The target was a DUF4339 domain-containing protein from Pirellulaceae.

Target sequence: MATRWFYKLGGRTEGPISGADLLVKVREGVIKQGSWVRKDDSAWFPAEEVNGLFEAAFRDQPGKISKETPTEYHGD

Starting nanobody, numbered sequentially along the chain: QVQLQESGGGLVQAGGSLRLSCTASGRSISDFSVGWFRQAPGKDREFVAAIGRLRGSTDNAGSVKGRFTISRDNAKNTVYLQMNSLKPEDTAVYYCAAVSINFDESEEDEIYWGQGTQVTVSS

Co-folded model of the target and the binder:
Amino acid sequence: MATRWFYKLGGRTEGPISGADLLVKVREGVIKQGSWVRKDDSAWFPAEEVNGLFEAAFRDQPGKISKETPTEYHGD
Amino acid sequence: QVQLQESGGGLVQAGGSLRLSCTASGRSISDFSVGWFRQAPGKDREFVAAIGRLRGSTDNAGSVKGRFTISRDNAKNTVYLQMNSLKPEDTAVYYCAAVSINFDESEEDEIYWGQGTQVTVSS
């Protein structure tokens, strides 16, 4: 029932872990933007491609990601 | 909705090469990470290779590393799997999947599968 996350570390597959534990790994820098993760039985993807993951991990630390770097981007 | 159509499968002798294509319609393939999977008779489906949408980073299963190369051409709305040095063990139906997944469980993931293309490697 609960979502299971997996990630690659040092050539090994780690998991299953919960979403809450995934956030801890992201906050700790164990899972970086280019790290490979998997949700349940999905394909593997770079962690940056999981919608909302890094936003959720750093919601309470806006100076790390969202306040300065994303708001300065000139996509217009 | 996106529809995926694989092509390029067939019969090839061991040591040979094939190039599989996965062409999207309905939406741009650039909206998705894309994976290739394969399933041999009586076995579970297994991961073969994946390519990300943001930076085009790739990953390959260990059993195909150095032999298979995934690439994407967003202008043609297509993802490729170049398969070299084919072995009989590579015989399977090959599927592409276009994936967009969410961390938030209240958001719906998108996973679209192609219909599969048969690859048969004879000894």

All structures and binding outcomes here were computed, and none was measured.

## Round 1: N102L+D109E

The CDR3 pair N102L+D109E was predicted to be harmful. The binder's Asn102 had hydrogen-bonded to target Asn51, whereas leucine could only rest against it. Glu109 preserved the salt bridge to target Lys39 but lost the close packing of the shorter aspartate. Either loss could have been responsible.

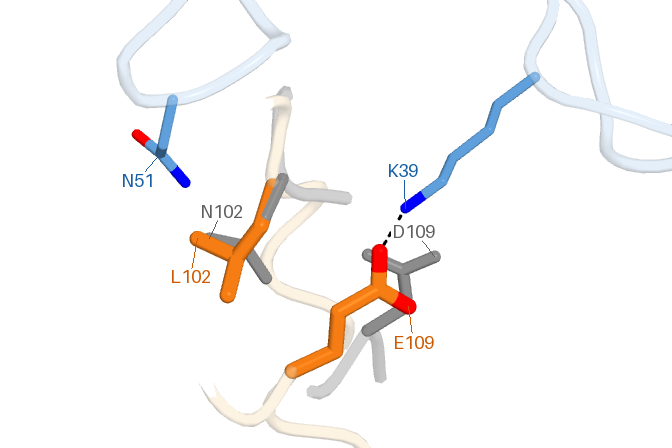
N102L+D109E beside target Lys39 and Asn51, with old side chains in gray, new ones in orange and target residues in blue. Throughout, dashed lines are the polar contacts of just the one model drawn; some don't hold up in repeat predictions, and the text doesn't count them.

## Round 2: I101R

I101R, also in CDR3, was predicted to be harmless but brought no gain. Isoleucine had lain against target Lys39, Phe45 and Val50, and arginine retained only Phe45. The backbone hydrogen bonds to target Asn51 survived, which may explain why so different a side chain was tolerated.

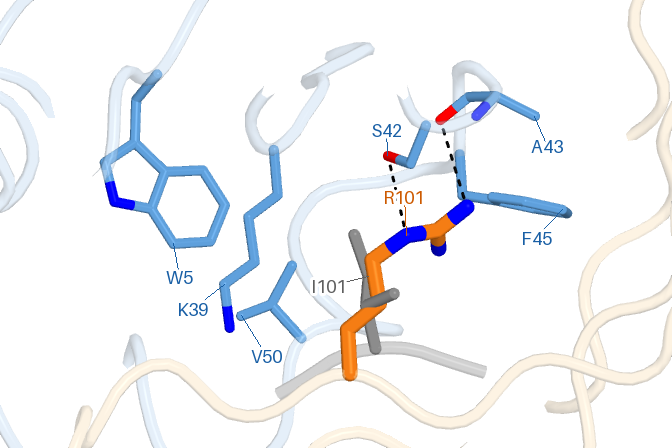
I101R among target Trp5, Lys39, Phe45 and Val50.

## Round 3: R55Y+T58I

In CDR2, R55Y+T58I was predicted to be harmful. Tyrosine replaced a salt bridge to target Glu48 with simple packing, and isoleucine lost threonine's glancing contact with target Trp36. The missing charge pair was a plausible cause, but was not tested alone.

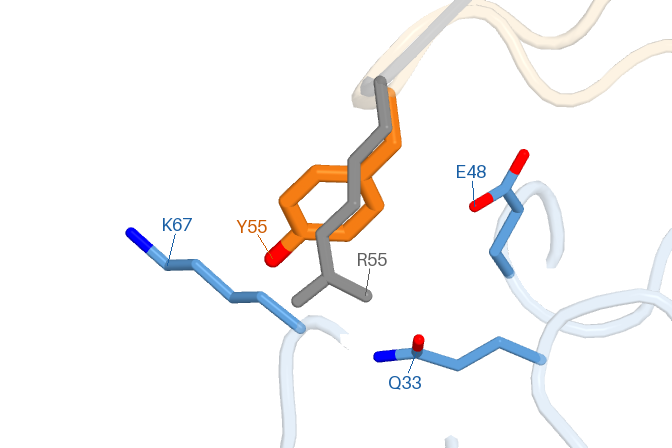
R55Y near target Gln33, Glu48 and Lys67, with the old binder laid onto the new pose.

## Round 4: R55F+E105Q

The prediction for R55F+E105Q was that it would be harmful. Again an aromatic ring lay against target Glu48 without complementing its charge. In CDR3, Gln105 kept glutamate's hydrogen bond to target Thr3 and added packing, so suspicion fell more on position 55, although both substitutions removed a charge.

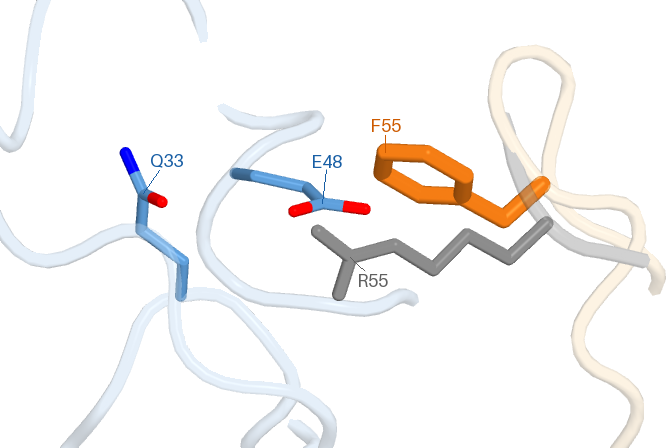
R55F near target Gln33 and Glu48.

## Round 5: F103V

F103V was predicted to be harmless, leaving the running best in place. The CDR3 phenylalanine had occupied a hydrophobic patch formed by target Trp5, Gly19, Leu22, Leu23, Leu53 and Ala56. Valine reached only Gly52 and Leu53 but kept the backbone hydrogen bond to target Asn51. The binder's Ile101 now touched target Trp5, perhaps making up for some of the lost packing.

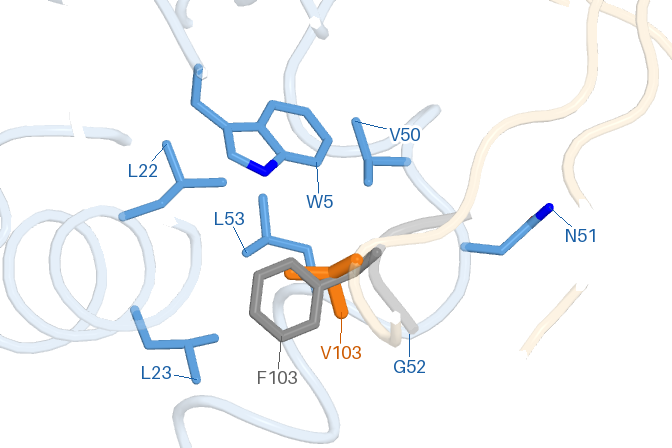
F103V among target Trp5, Leu22, Leu23, Gly52 and Leu53.

## Round 6: R53N

No real change followed from R53N in CDR2, which was predicted to be harmless. Both residues hydrogen-bonded to target Glu49 through the backbone, an interaction that did not require arginine's length or charge.

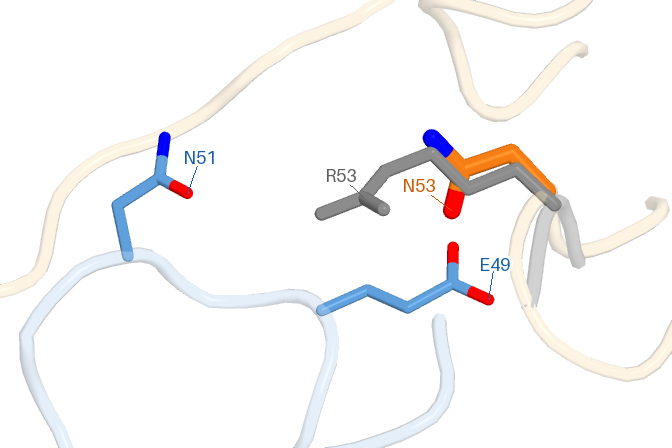
R53N near target Glu49 and Asn51.

## Round 7: F103R

F103R was predicted to be harmful. Arginine kept the backbone bond to target Asn51 and reached Leu23, Leu53 and Ala56, but lost Trp5, Gly19 and Leu22. Since the smaller valine had been tolerated, the likely problem was placing a charge on a nonpolar surface.

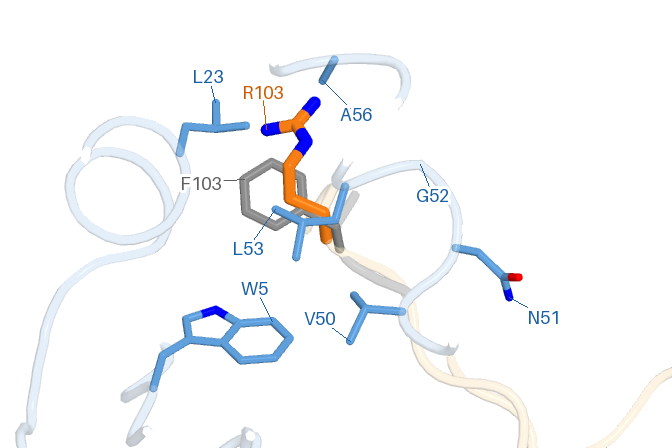
F103R among target Trp5, Leu23, Leu53 and Ala56.

## Round 8: G52S+D109Y

G52S+D109Y was predicted to be severely harmful. No reliable binding arrangement emerged, so the new contacts could not be read. Gly52 in CDR2 had only grazed target Glu49, while the binder's Asp109 had paired with target Lys39. Tyrosine could not form that salt bridge, and serine may have crowded the interface, but neither explanation was isolated.

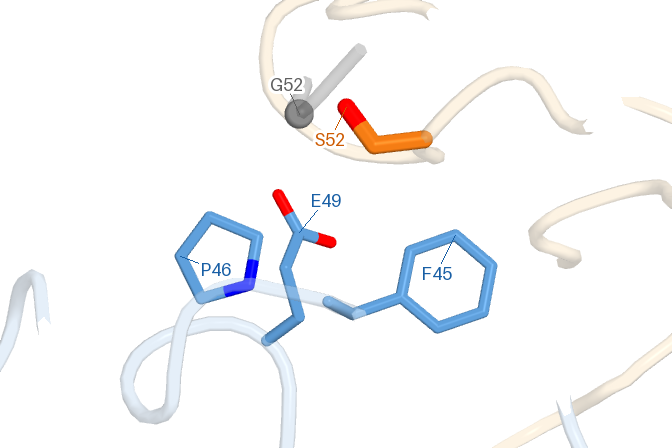
G52S near target Phe45, Pro46 and Glu49.

## Round 9: G52A+D104N

G52A+D104N was predicted to be harmless, with no advantage over the running best. Alanine's methyl group settled against target Pro46 and Glu49, while position 104 in CDR3 made no lasting contact as either residue. Position 52 apparently had room for a small side chain, which cast somewhat more suspicion on D109Y in round 8.

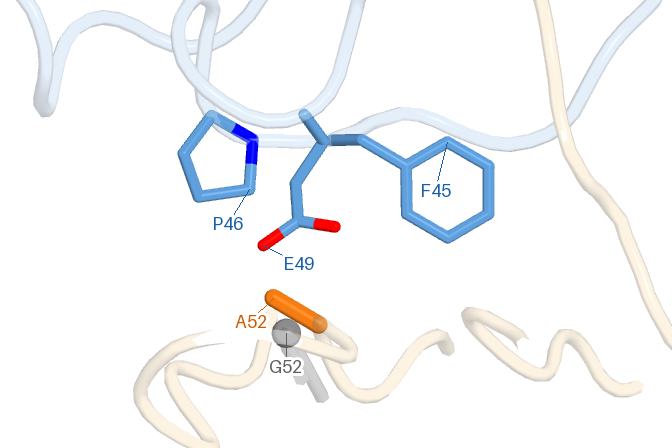
G52A near target Phe45, Pro46 and Glu49.

## Round 10: T58V

T58V was predicted to be harmless and was not retained. Threonine had only brushed target Trp36, and the similarly shaped valine made no persistent contact, so little was at stake.

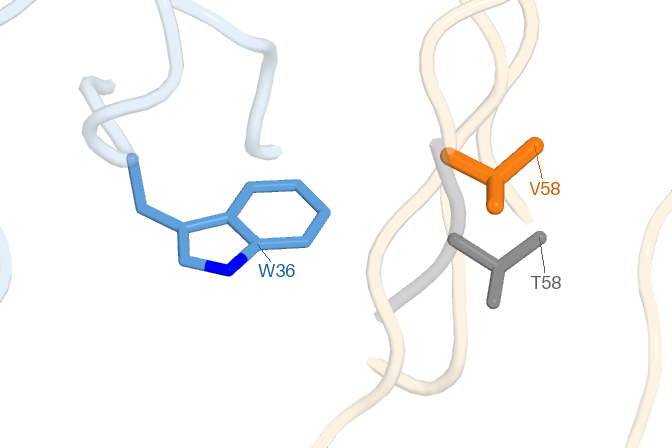
T58V near target Trp36.

## Round 11: S33V+E105D

S33V+E105D was predicted to be helpful and became the running best. In CDR1, Ser33 had touched target Phe45 and hydrogen-bonded to Glu49. Valine gave up that bond and packed against both residues, plausibly offering a better partner for the aromatic ring. The shorter Asp105 still hydrogen-bonded to target Thr3, and the two contributions could not be separated. The binder's Arg53 also gained a salt bridge to target Glu49, but this had appeared in several variants that brought no benefit.

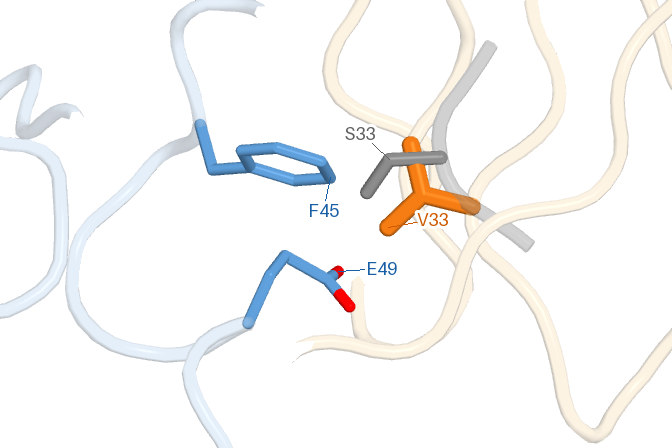
S33V beside target Phe45 and Glu49.

## Round 12: S57Y+I101N

Added to the new running best, S57Y+I101N was predicted to be harmful. In CDR2, serine had skimmed target Pro46 and Glu48, whereas tyrosine lay against Trp36 and Pro46. Asn101 kept backbone bonding to target Asn51 but lost isoleucine's contacts with Phe45 and Val50. The tolerated arginine had still covered Phe45, so leaving that ring may have mattered, although the tyrosine could also have been at fault.

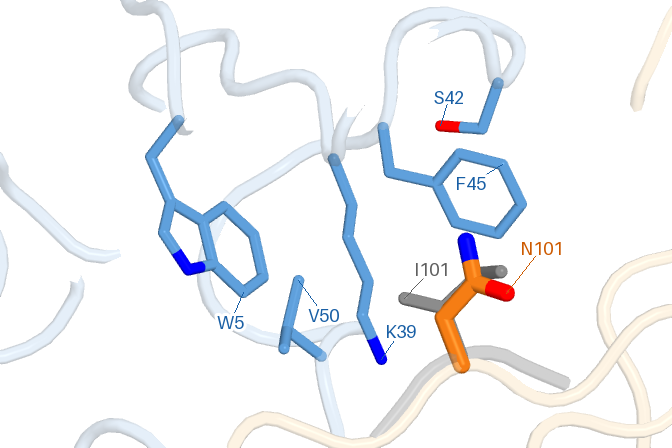
I101N among target Trp5, Lys39, Phe45 and Val50.

## Round 13: R53S+T58E

The CDR2 pair R53S+T58E was predicted to be helpful and was carried forward. Serine surrendered arginine's salt bridge to target Glu49 and hydrogen bond to Asn51, but bonded to Glu49 through both its hydroxyl and its backbone. Glu58 made only a faint contact with target Trp36.

Elsewhere, the binder's Asp59 gained a salt bridge to target Lys8, and framework Phe37 and Phe47 came against target Ala43 and Trp44, respectively. The pair may have let the whole face seat better, though neither substitution could be credited alone.

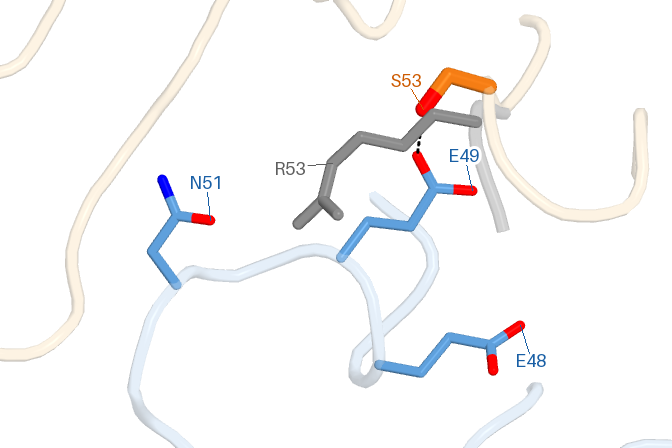
R53S near target Glu48, Glu49 and Asn51.

## Round 14: V33P+V99S

V33P+V99S was predicted to be harmful. Pro33 still touched target Phe45 and Glu49, and Ser99 in CDR3 still touched Phe45, while the binder's Ile101 lost a contact with target Trp5. These similar contacts explained little. Serine may have covered the ring less well, or proline may have constrained CDR1 unfavorably.

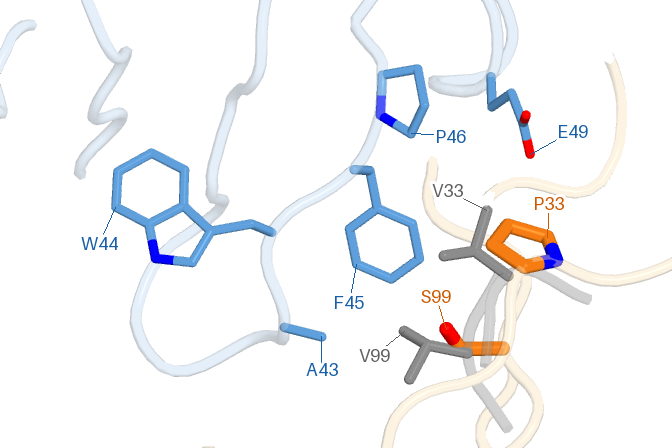
V33P+V99S around target Ala43, Phe45, Pro46 and Glu49.

## Round 15: S53T

Although it added only a methyl group, S53T was predicted to be severely harmful. Threonine retained both kinds of hydrogen bond to target Glu49 and added packing against it, so the contacts did not account for the result. Because the larger arginine and asparagine had been accommodated in earlier backgrounds, branching close to the backbone was a likelier cause than size.

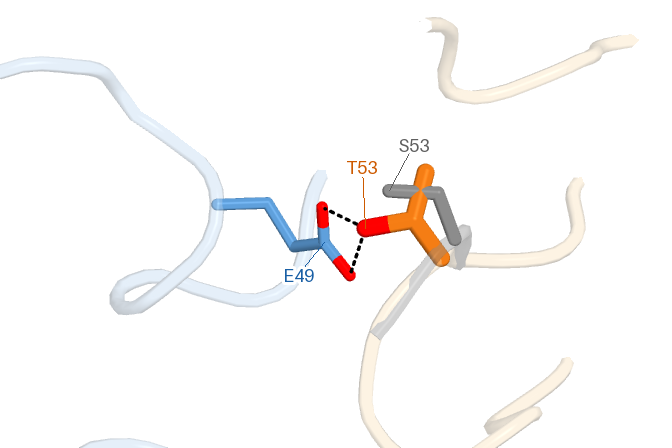
S53T beside target Glu49.

## Round 16: V99F

V99F was predicted to be helpful and joined the running best. Valine had touched only target Phe45, whereas phenylalanine also extended over Ser42 and Ala43 in the same loop. The gain belonged to this single substitution and probably came from the ring burying more of that surface.

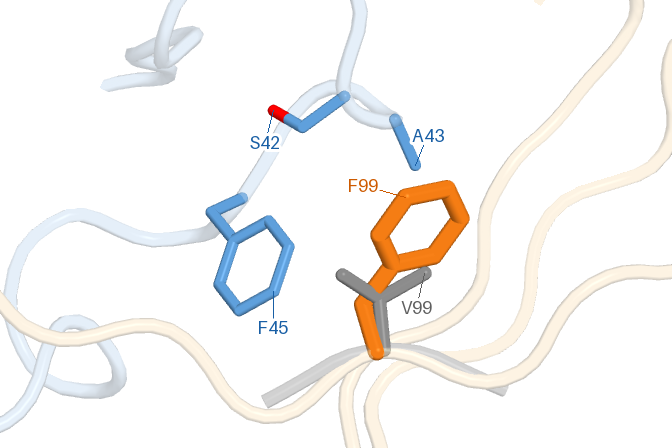
V99F against target Ser42, Ala43 and Phe45.

## Round 17: R55Y+S100E

R55Y+S100E was predicted to be harmless, but no improvement. Tyr55 kept the packing against target Glu48 without the salt bridge, and Glu100 in CDR3 lost serine's hydrogen bond to target Asn51. The contacts did not explain why two polar losses were tolerated. Unlike rounds 3 and 4, this suggested that the binder's Arg55 was dispensable in some settings.

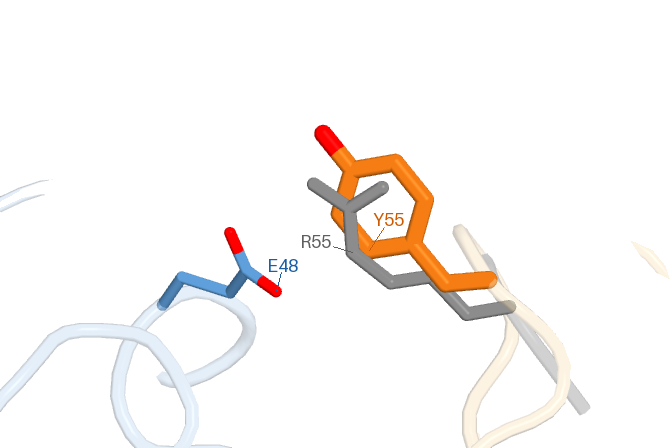
R55Y beside target Glu48.

## The resulting design and the target's preferences

The best design overall, from round 16, carried S33V+R53S+T58E+V99F+E105D. It had a confidently modelled interface and was predicted to bind far better than the starting nanobody.

Final sequence: QVQLQESGGGLVQAGGSLRLSCTASGRSISDFVVGWFRQAPGKDREFVAAIGSLRGSEDNAGSVKGRFTISRDNAKNTVYLQMNSLKPEDTAVYYCAAFSINFDDSEEDEIYWGQGTQVTVSS

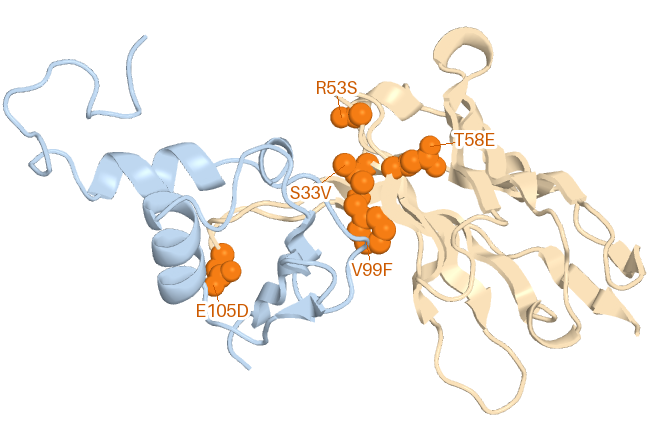
The final complex, with the target in pale blue, the binder in pale orange and side chains that differ from the start as orange spheres.

The predictions favored nonpolar cover for target Phe45, supplied by the binder's Val33, Phe99 and Ile101, with the clearest evidence for an aromatic ring at 99. Framework Phe37 and Phe47 extended this cover to target Ala43 and Trp44. The patch around target Trp5, Leu23 and Leu53 suited a hydrophobic residue at binder position 103, either phenylalanine or valine.

Backbone hydrogen bonds anchored binder positions 101 and 103 to target Asn51, and 53 and 54 to target Glu49, where serine at 53 was favored. The best design also paired Asp109 with target Lys39, Asp59 with target Lys8 and, perhaps less critically, Arg55 with target Glu48, while Asp105 hydrogen-bonded to target Thr3.

The predictions argued most directly against threonine at binder position 53 and arginine at 103. With less certainty, since the evidence came from paired substitutions, they also disfavored replacing Asp109 or putting small polar residues at 99 and 101.